The target is an anti-sigma factor antagonist from Chlorobiaceae, or possibly one domain of it: MIFHLDTSTGQSVGIVTLKNRIDASNSSELQKVFTQWLQQASVFIFDCKELDFIDSSGLGAIVSCLRKALEQHGDLKLAALGPKVSMIFELTKAKQLFSIFSDATEALQSFSTVGTK

The starting binder is a nanobody (VHH) of 122 residues: EVQLVESGGGLVQPGRSLTLSCAASGFISDDDVMGWYRQAPGKQRELVALIGDGKTYYADSVKGRFTISRDNAKNSIYLQMNSLRPEDTALYYCAKLTLERSGGDPGLYEYWGQGTQVTVSS

Predicted complex (target, then binder):
Amino acid sequence: MIFHLDTSTGQSVGIVTLKNRIDASNSSELQKVFTQWLQQASVFIFDCKELDFIDSSGLGAIVSCLRKALEQHGDLKLAALGPKVSMIFELTKAKQLFSIFSDATEALQSFSTVGTK
Amino acid sequence: EVQLVESGGGLVQPGRSLTLSCAASGFISDDDVMGWYRQAPGKQRELVALIGDGKTYYADSVKGRFTISRDNAKNSIYLQMNSLRPEDTALYYCAKLTLERSGGDPGLYEYWGQGTQVTVSS
Repeated sequence: MIFHLDTSTGQSVGIVTLKNRIDASNSSELQKVFTQWLQQASVFIFDCKELDFIDSSGLGAIVSCLRKALEQHGDLKLAALGPKVSMIFELTKAKQLFSIFSDATEALQSFSTVGTK
Repeated sequence: EVQLVESGGGLVQPGRSLTLSCAASGFISDDDVMGWYRQAPGKQRELVALIGDGKTYYADSVKGRFTISRDNAKNSIYLQMNSLRPEDTALYYCAKLTLERSGGDPGLYEYWGQGTQVTVSS
């Protein structure tokens, strides 16, 4: 997984690229490193374009990351869910918890659009 | 509180079939996501199959061999396991998963049975 800050919207947005699998083998690591990223931003995009698989441990870790971002008055948005991952989110009704976008660019633009009433 | 009780495990030869059952003591609605997980000795628990909202999901290792089903009238789900292999040997757990906001915070609520052993051996 790869992290970088984007400041193009006028605020710091943490962009996290998830790769391959998020499951019991790495879900604790994701939660640990996310706590460090929260020191740099409170709003995040998880880009799932290269994410091929997720299970309940991975989903729980992503929900935990959302909760932590919300505690700092931020948010966590999802982008580019592949077919298998989208099915897991749909089956578990996790789409009710998240704003989900077709790609990271649209997700990034949503922080600018929400900021203009 | 929901209690889940698995049954139907046992010792079988490779290539044979088993059906696992999971009975819930509480009400199961179409909004509930239920499924089967398995854990082999020394390994992490892994997802086998999910059923919810008219949809099913299968792990690649079991797709085409296993079928999950639900009978709401009996408050139960089932796992039909065909063409069993030694690598299917595990303790199989029934689970109910709910993602909701509790007290305004998002949360994952998990309910698990005690498991039923499946052993596939010559």

Numbering runs sequentially along each chain and follows no antibody scheme. All structures and binding changes here are computational predictions, with nothing measured.

The site is mostly helical. One stretch of the target presents S56, V63, L66, R67, L70 and E71. Another presents the hydrophobic M87, I88, L91, A94 and L97 among the charged K84, E90 and K93. The starting binder sets CDR2 against target I88, E90 and L91, while CDR3 reaches from target A94 across to L70. Each variant is built on the best design so far, called the incumbent, and compared with it.

The first variant carries D53→F in CDR2, and the predicted consequence is greatly weakened binding. The aspartate only grazes target K93, and with phenylalanine the binder cannot be placed reliably. A large ring may fit poorly beside that lysine, but there are no dependable new contacts to confirm it. The starting design remains the incumbent.

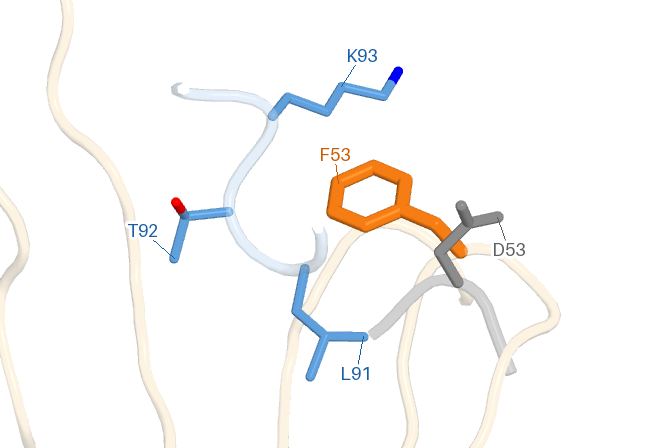
Binder D53→F is shown near target L91, T92 and K93, with the old side chain gray, the new one orange and target residues blue. In every panel, a dashed line is a polar contact in that particular model; the description keeps to bonds found in a majority of the models.

Taken on its own, P106→Y in CDR3 appears to disfavor binding in the model. The proline rests against target L66, R67, L70 and L97, a largely hydrophobic patch. The tyrosine variant has no trustworthy pose, so any reason is an inference: proline's compact ring and constrained backbone may help seat the loop. Proline stays.

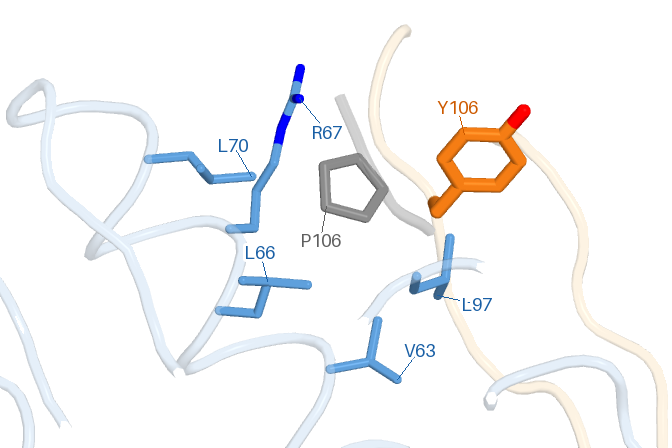
Binder P106→Y is shown with target V63, L66, R67, L70 and L97.

When it comes to D105→W, one position earlier, predicted binding stays about where it was. The aspartate lies near the like charge of target E71, whereas tryptophan is neutral and lies against target R67, L70 and E71. Elsewhere, binder L97 gains contact with target S56, and binder K55 loses its packing against target E90. These changes may offset one another, and the substitution is not kept.

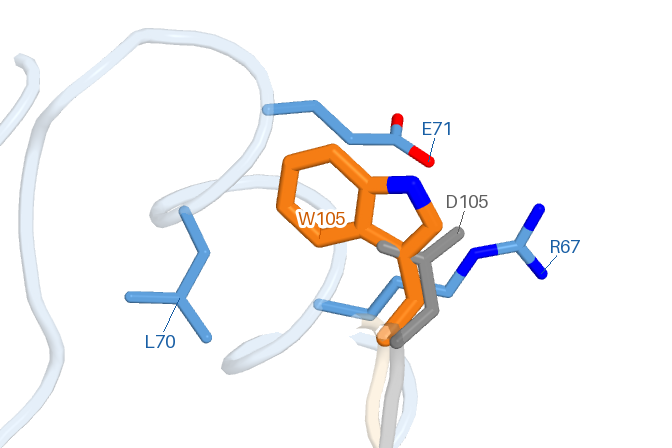
Binder D105→W is shown beside target R67, L70 and E71.

After P106→D, the binder is expected to lose affinity relative to the incumbent. Again, proline's contacts give way to an uncertain pose. A carboxylate is probably a poor partner for the target's leucines, though the similar result with tyrosine suggests that losing proline matters in itself. The incumbent stands.

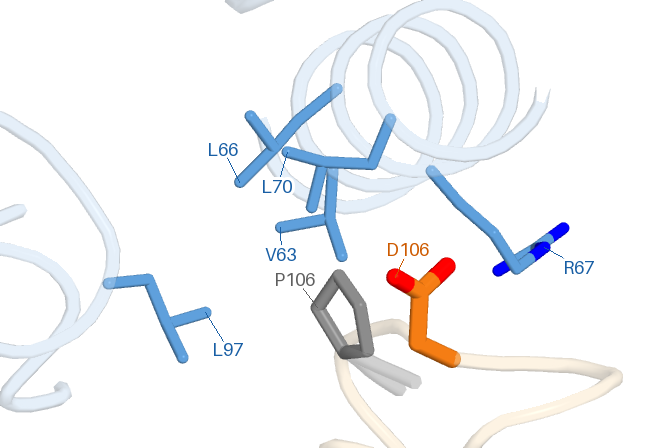
Binder P106→D is laid onto the earlier design's pose, with target V63, L66, R67, L70 and L97.

For G107→Y in CDR3, the affinity prediction is an improvement over the incumbent. Glycine has no side chain and scarcely reaches target V63, while tyrosine packs against target R67. Aromatic rings often pair well with arginine's flat, charged end, which may explain the gain. Binder P106 also picks up target V63, and binder L97 meets target S56. This variant becomes the incumbent.

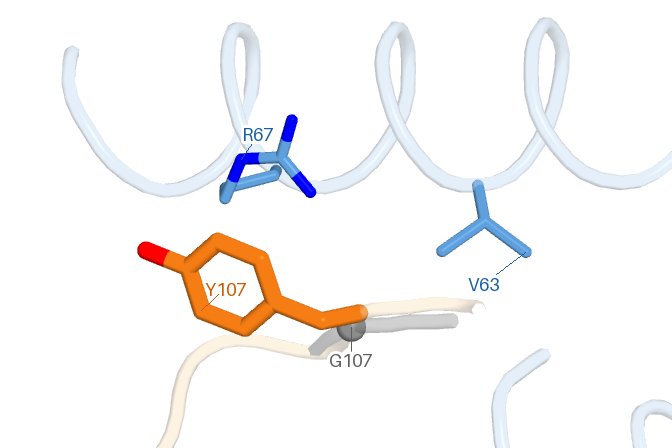
Binder G107→Y is shown with target V63 and R67.

With L50→F and Y57→F together in CDR2, the binder is predicted to rank above the incumbent. Binder L50 only brushes target I88 and L91, whereas F50 sits against both. Binder Y57 contacts target I88, and F57 extends that contact to target F53, K84 and M87. Binder Y37 also gains a hydrogen bond to the backbone of target S56, and binder D53 settles against target K93. Fuller coverage of a hydrophobic surface is a plausible cause, but neither substitution can be credited alone. Both are carried forward.

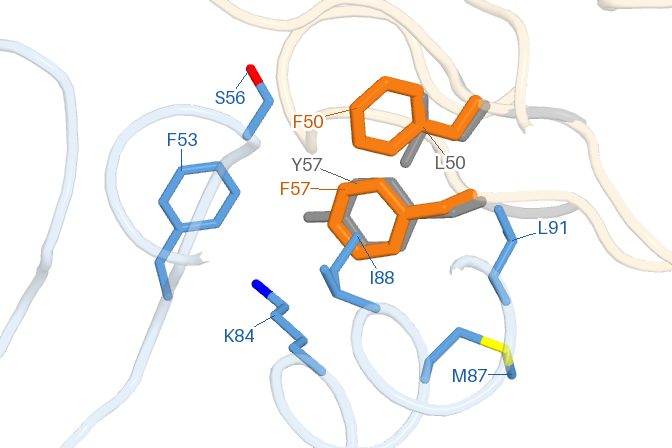
Binder L50→F and Y57→F are shown with target F53, S56, K84, M87, I88 and L91.

The next variant combines L99→W and P106→I in CDR3, and the computed consequence is much weaker binding. In the incumbent, binder L99 touches target A94 and L97. Binder P106 touches target V63, L66, R67 and L97, with a backbone hydrogen bond to R67. The variant yields no reliable pose. Extra bulk, the loss of proline or both could be responsible, and neither substitution is kept.

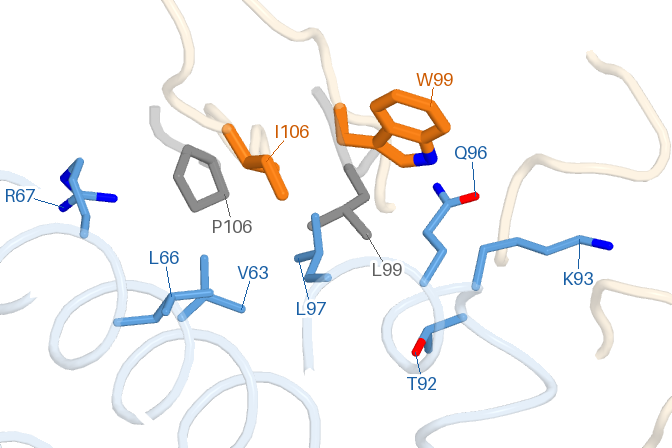
Binder L99→W and P106→I are laid onto the earlier design's pose, with target V63, L66, R67, T92, K93, Q96 and L97.

Taken as a pair, K55→H in CDR2 and L99→M in CDR3 appear to disfavor binding in the model. The lysine packs against target M87 and E90 and forms a salt bridge with E90, while histidine contacts target L91 instead. Methionine keeps leucine's contacts with target A94 and L97 and adds V63. The lost charge pairing may outweigh that addition, though the two effects cannot be separated. The pair is dropped.

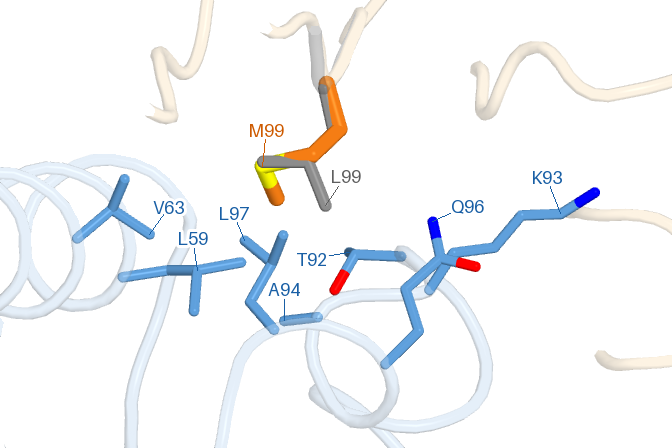
Binder L99→M is shown among target residues including V63, A94 and L97.

Now, when it comes to the binder's own L97→V in CDR3, predicted binding gets better. Both side chains lie against target S56. Binder F50 now reaches S56 too, while binder P106 loses its packing against target R67. The shorter valine may let its neighbors settle, but the contacts do not clearly explain the gain. Valine joins the incumbent.

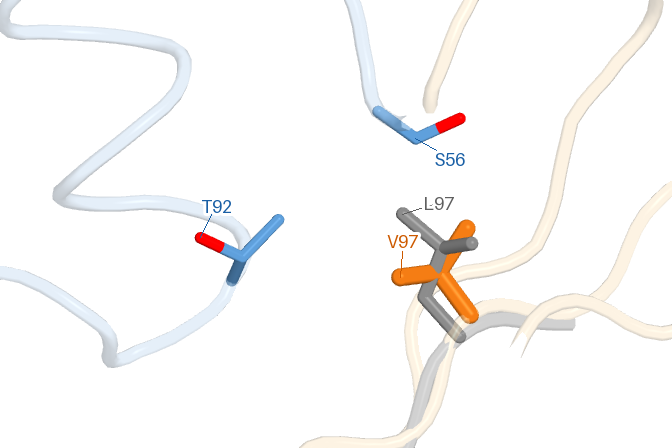
Binder L97→V is shown with target S56 and T92.

After D105→Y in CDR3, the binder is expected to gain affinity over the incumbent. By now the aspartate touches target R67 but still sits near the negative E71. Tyrosine removes that repulsion and covers target R67, L70 and E71. Binder P106 regains its packing against R67, although binder K55 loses its salt bridge to target E90. Tryptophan reaches the same residues without a gain in the starting design, so either the particular ring or the intervening substitutions probably matter. Tyrosine is carried forward.

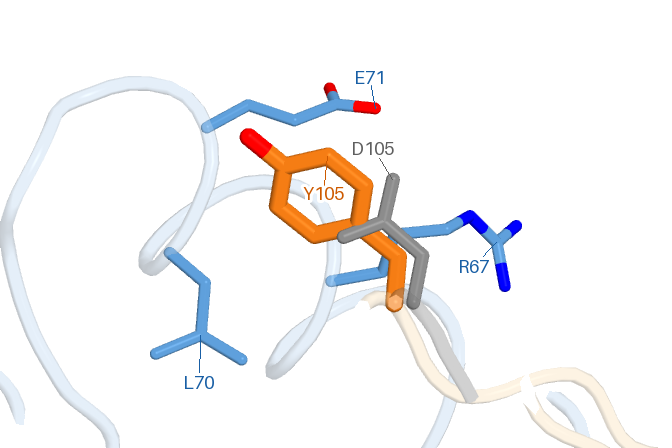
Binder D105→Y is shown beside target R67, L70 and E71.

For L99→V with E110→D, both in CDR3, the affinity prediction is a decline from the incumbent. Valine retains leucine's contacts with target A94 and L97. Glutamate packs against target S56 and hydrogen-bonds to it, but the shorter aspartate holds no stable contact, and binder V97 loses S56 as well. Gains elsewhere, including the salt bridge from binder K55 to target E90, do not compensate. Lost reach toward S56 is a likely cause, though valine may contribute. Neither substitution is kept.

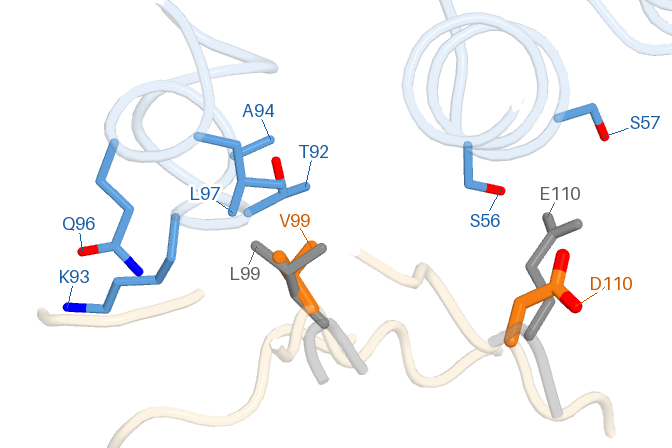
Binder L99→V and E110→D are shown with target residues including S56, S57, A94 and L97.

With Y107→E, the binder likely ranks below the incumbent in modelled affinity. Glutamate trades the ring's packing against target R67 for a salt bridge to it. Meanwhile, binder P106 loses its packing against target L66 and R67 and its backbone hydrogen bond to R67. Complementary charge seems not to repay the disturbance next door, so tyrosine stays.

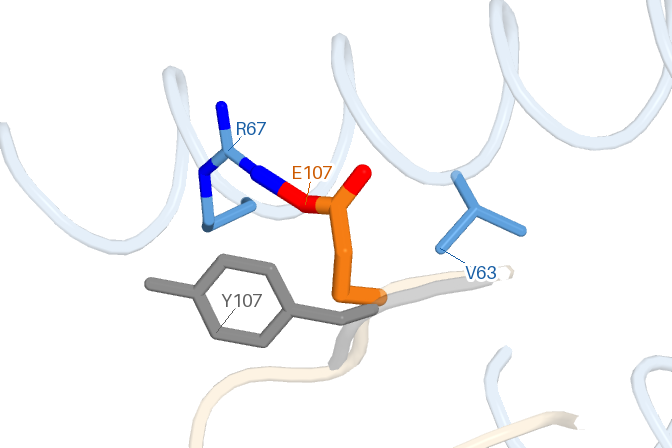
Binder Y107→E is shown with target V63 and R67.

The predicted consequence of G52→W in CDR2 is sharply weakened binding. Glycine makes only glancing contact with target L91, and tryptophan packs against it. Binder L99 gains target K93, while binder K55 loses its packing against target E90. These modest shifts do not explain so large a drop. The loop may need glycine's small size or backbone freedom, and the incumbent keeps it.

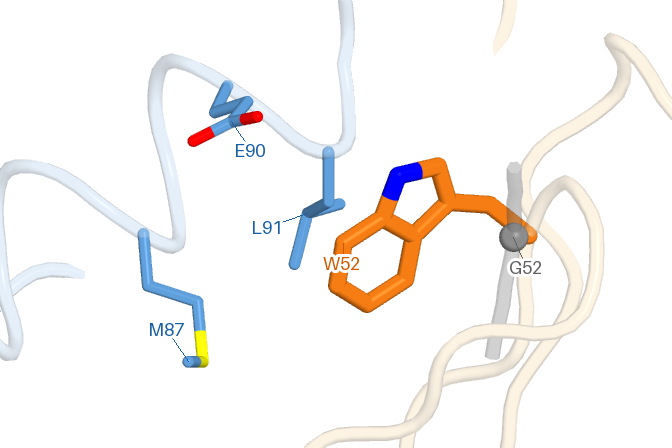
Binder G52→W is shown near target M87, E90 and L91.

Taken on its own, E110→S appears to disfavor binding in the prediction. Serine hardly reaches target S56, so glutamate's hydrogen bond and packing disappear. Binder F50 also loses S56, binder L99 shifts from target A94 to K93, and binder P106 loses packing against target R67, although the salt bridge from binder K55 to target E90 returns. Together with the aspartate variant, this suggests that position 110 needs length. Glutamate is retained.

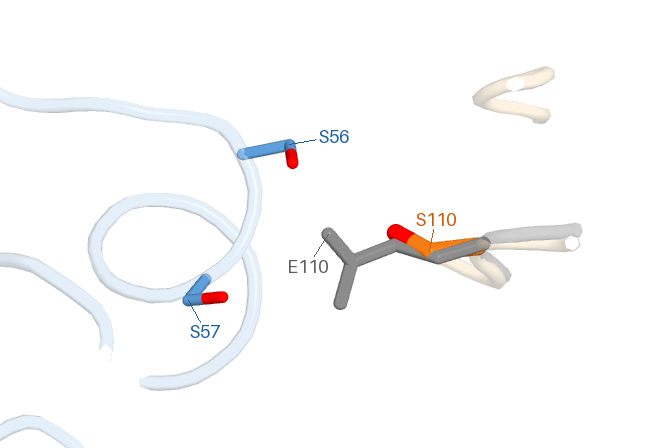
Binder E110→S is shown with target S56 and S57.

When it comes to D53→Q in CDR2, computed binding stays roughly where it was. Glutamine keeps aspartate's contact with target K93 and adds target L91, but binder V33 and F50 both lose their packing against L91. Contact seems merely to be redistributed, and the incumbent is unchanged.

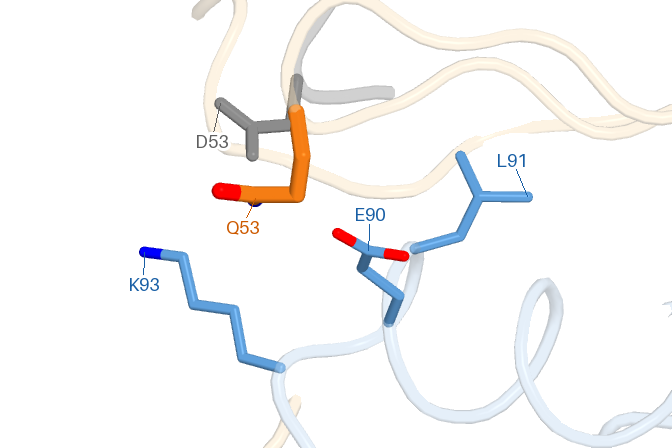
Binder D53→Q is shown with target E90, L91 and K93.

After I51→M in CDR2 and P106→V in CDR3, the binder is expected to show lower affinity than the incumbent. Either side chain at position 51 only skims target L91. Valine keeps the backbone hydrogen bond to target R67 and the contact with target L97, but lacks proline's packing against V63, L66 and R67. Binder L99 also loses target L97, and binder K55 shifts its packing from target E90 to M87. This fits a preference for proline, though a cost from methionine cannot be excluded. The pair is dropped.

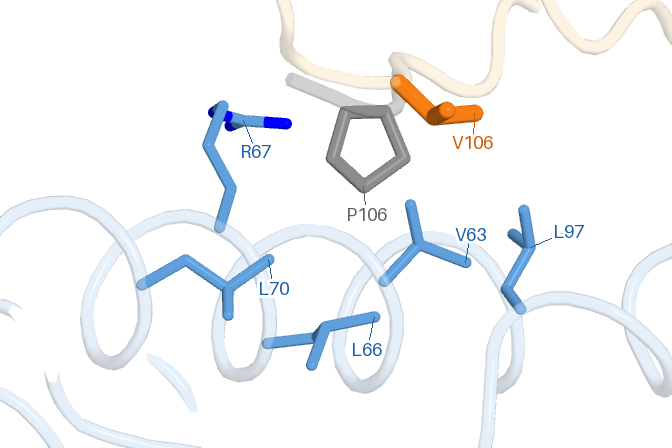
Binder P106→V is shown with target V63, L66, R67, L70 and L97.

The best design overall carries L50→F, Y57→F, L97→V, D105→Y and G107→Y. It is predicted to bind far better than the start, and its interface is modelled with confidence.

Its sequence is: EVQLVESGGGLVQPGRSLTLSCAASGFISDDDVMGWYRQAPGKQRELVAFIGDGKTFYADSVKGRFTISRDNAKNSIYLQMNSLRPEDTALYYCAKVTLERSGGYPYLYEYWGQGTQVTVSS

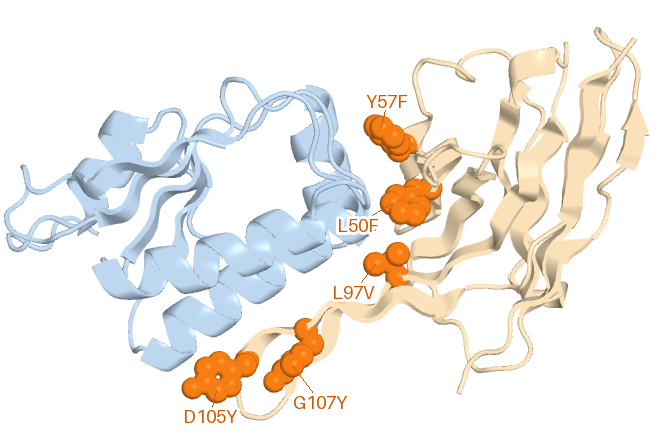
The whole final complex is shown with the target pale blue, the binder pale orange and the side chains that differ from the start as orange spheres.

Against this target, the predictions favor aromatic side chains in two places. In CDR2, binder F50 and F57, tested only as a pair, cover target F53, M87, I88 and L91. In CDR3, binder Y105 and Y107 both meet target R67, with P106 between them resting against target V63, L66 and L97. Around target S56, the predictions favor a compact valine at binder position 97 and a long, hydrogen-bonding glutamate at 110. Binder L99 supplies hydrophobic contact with target A94 and L97. Binder Y37 hydrogen-bonds to target S56, and binder D31 and D60 form salt bridges with target K93 and K84 respectively, though no variant tests these three.

The predictions argue against replacing binder P106, shortening E110, exchanging Y107 for an acid, or putting large rings at positions 52 and 53. They favor added packing that leaves the neighboring contacts largely in place, and a new contact or salt bridge alone does not ensure better predicted binding.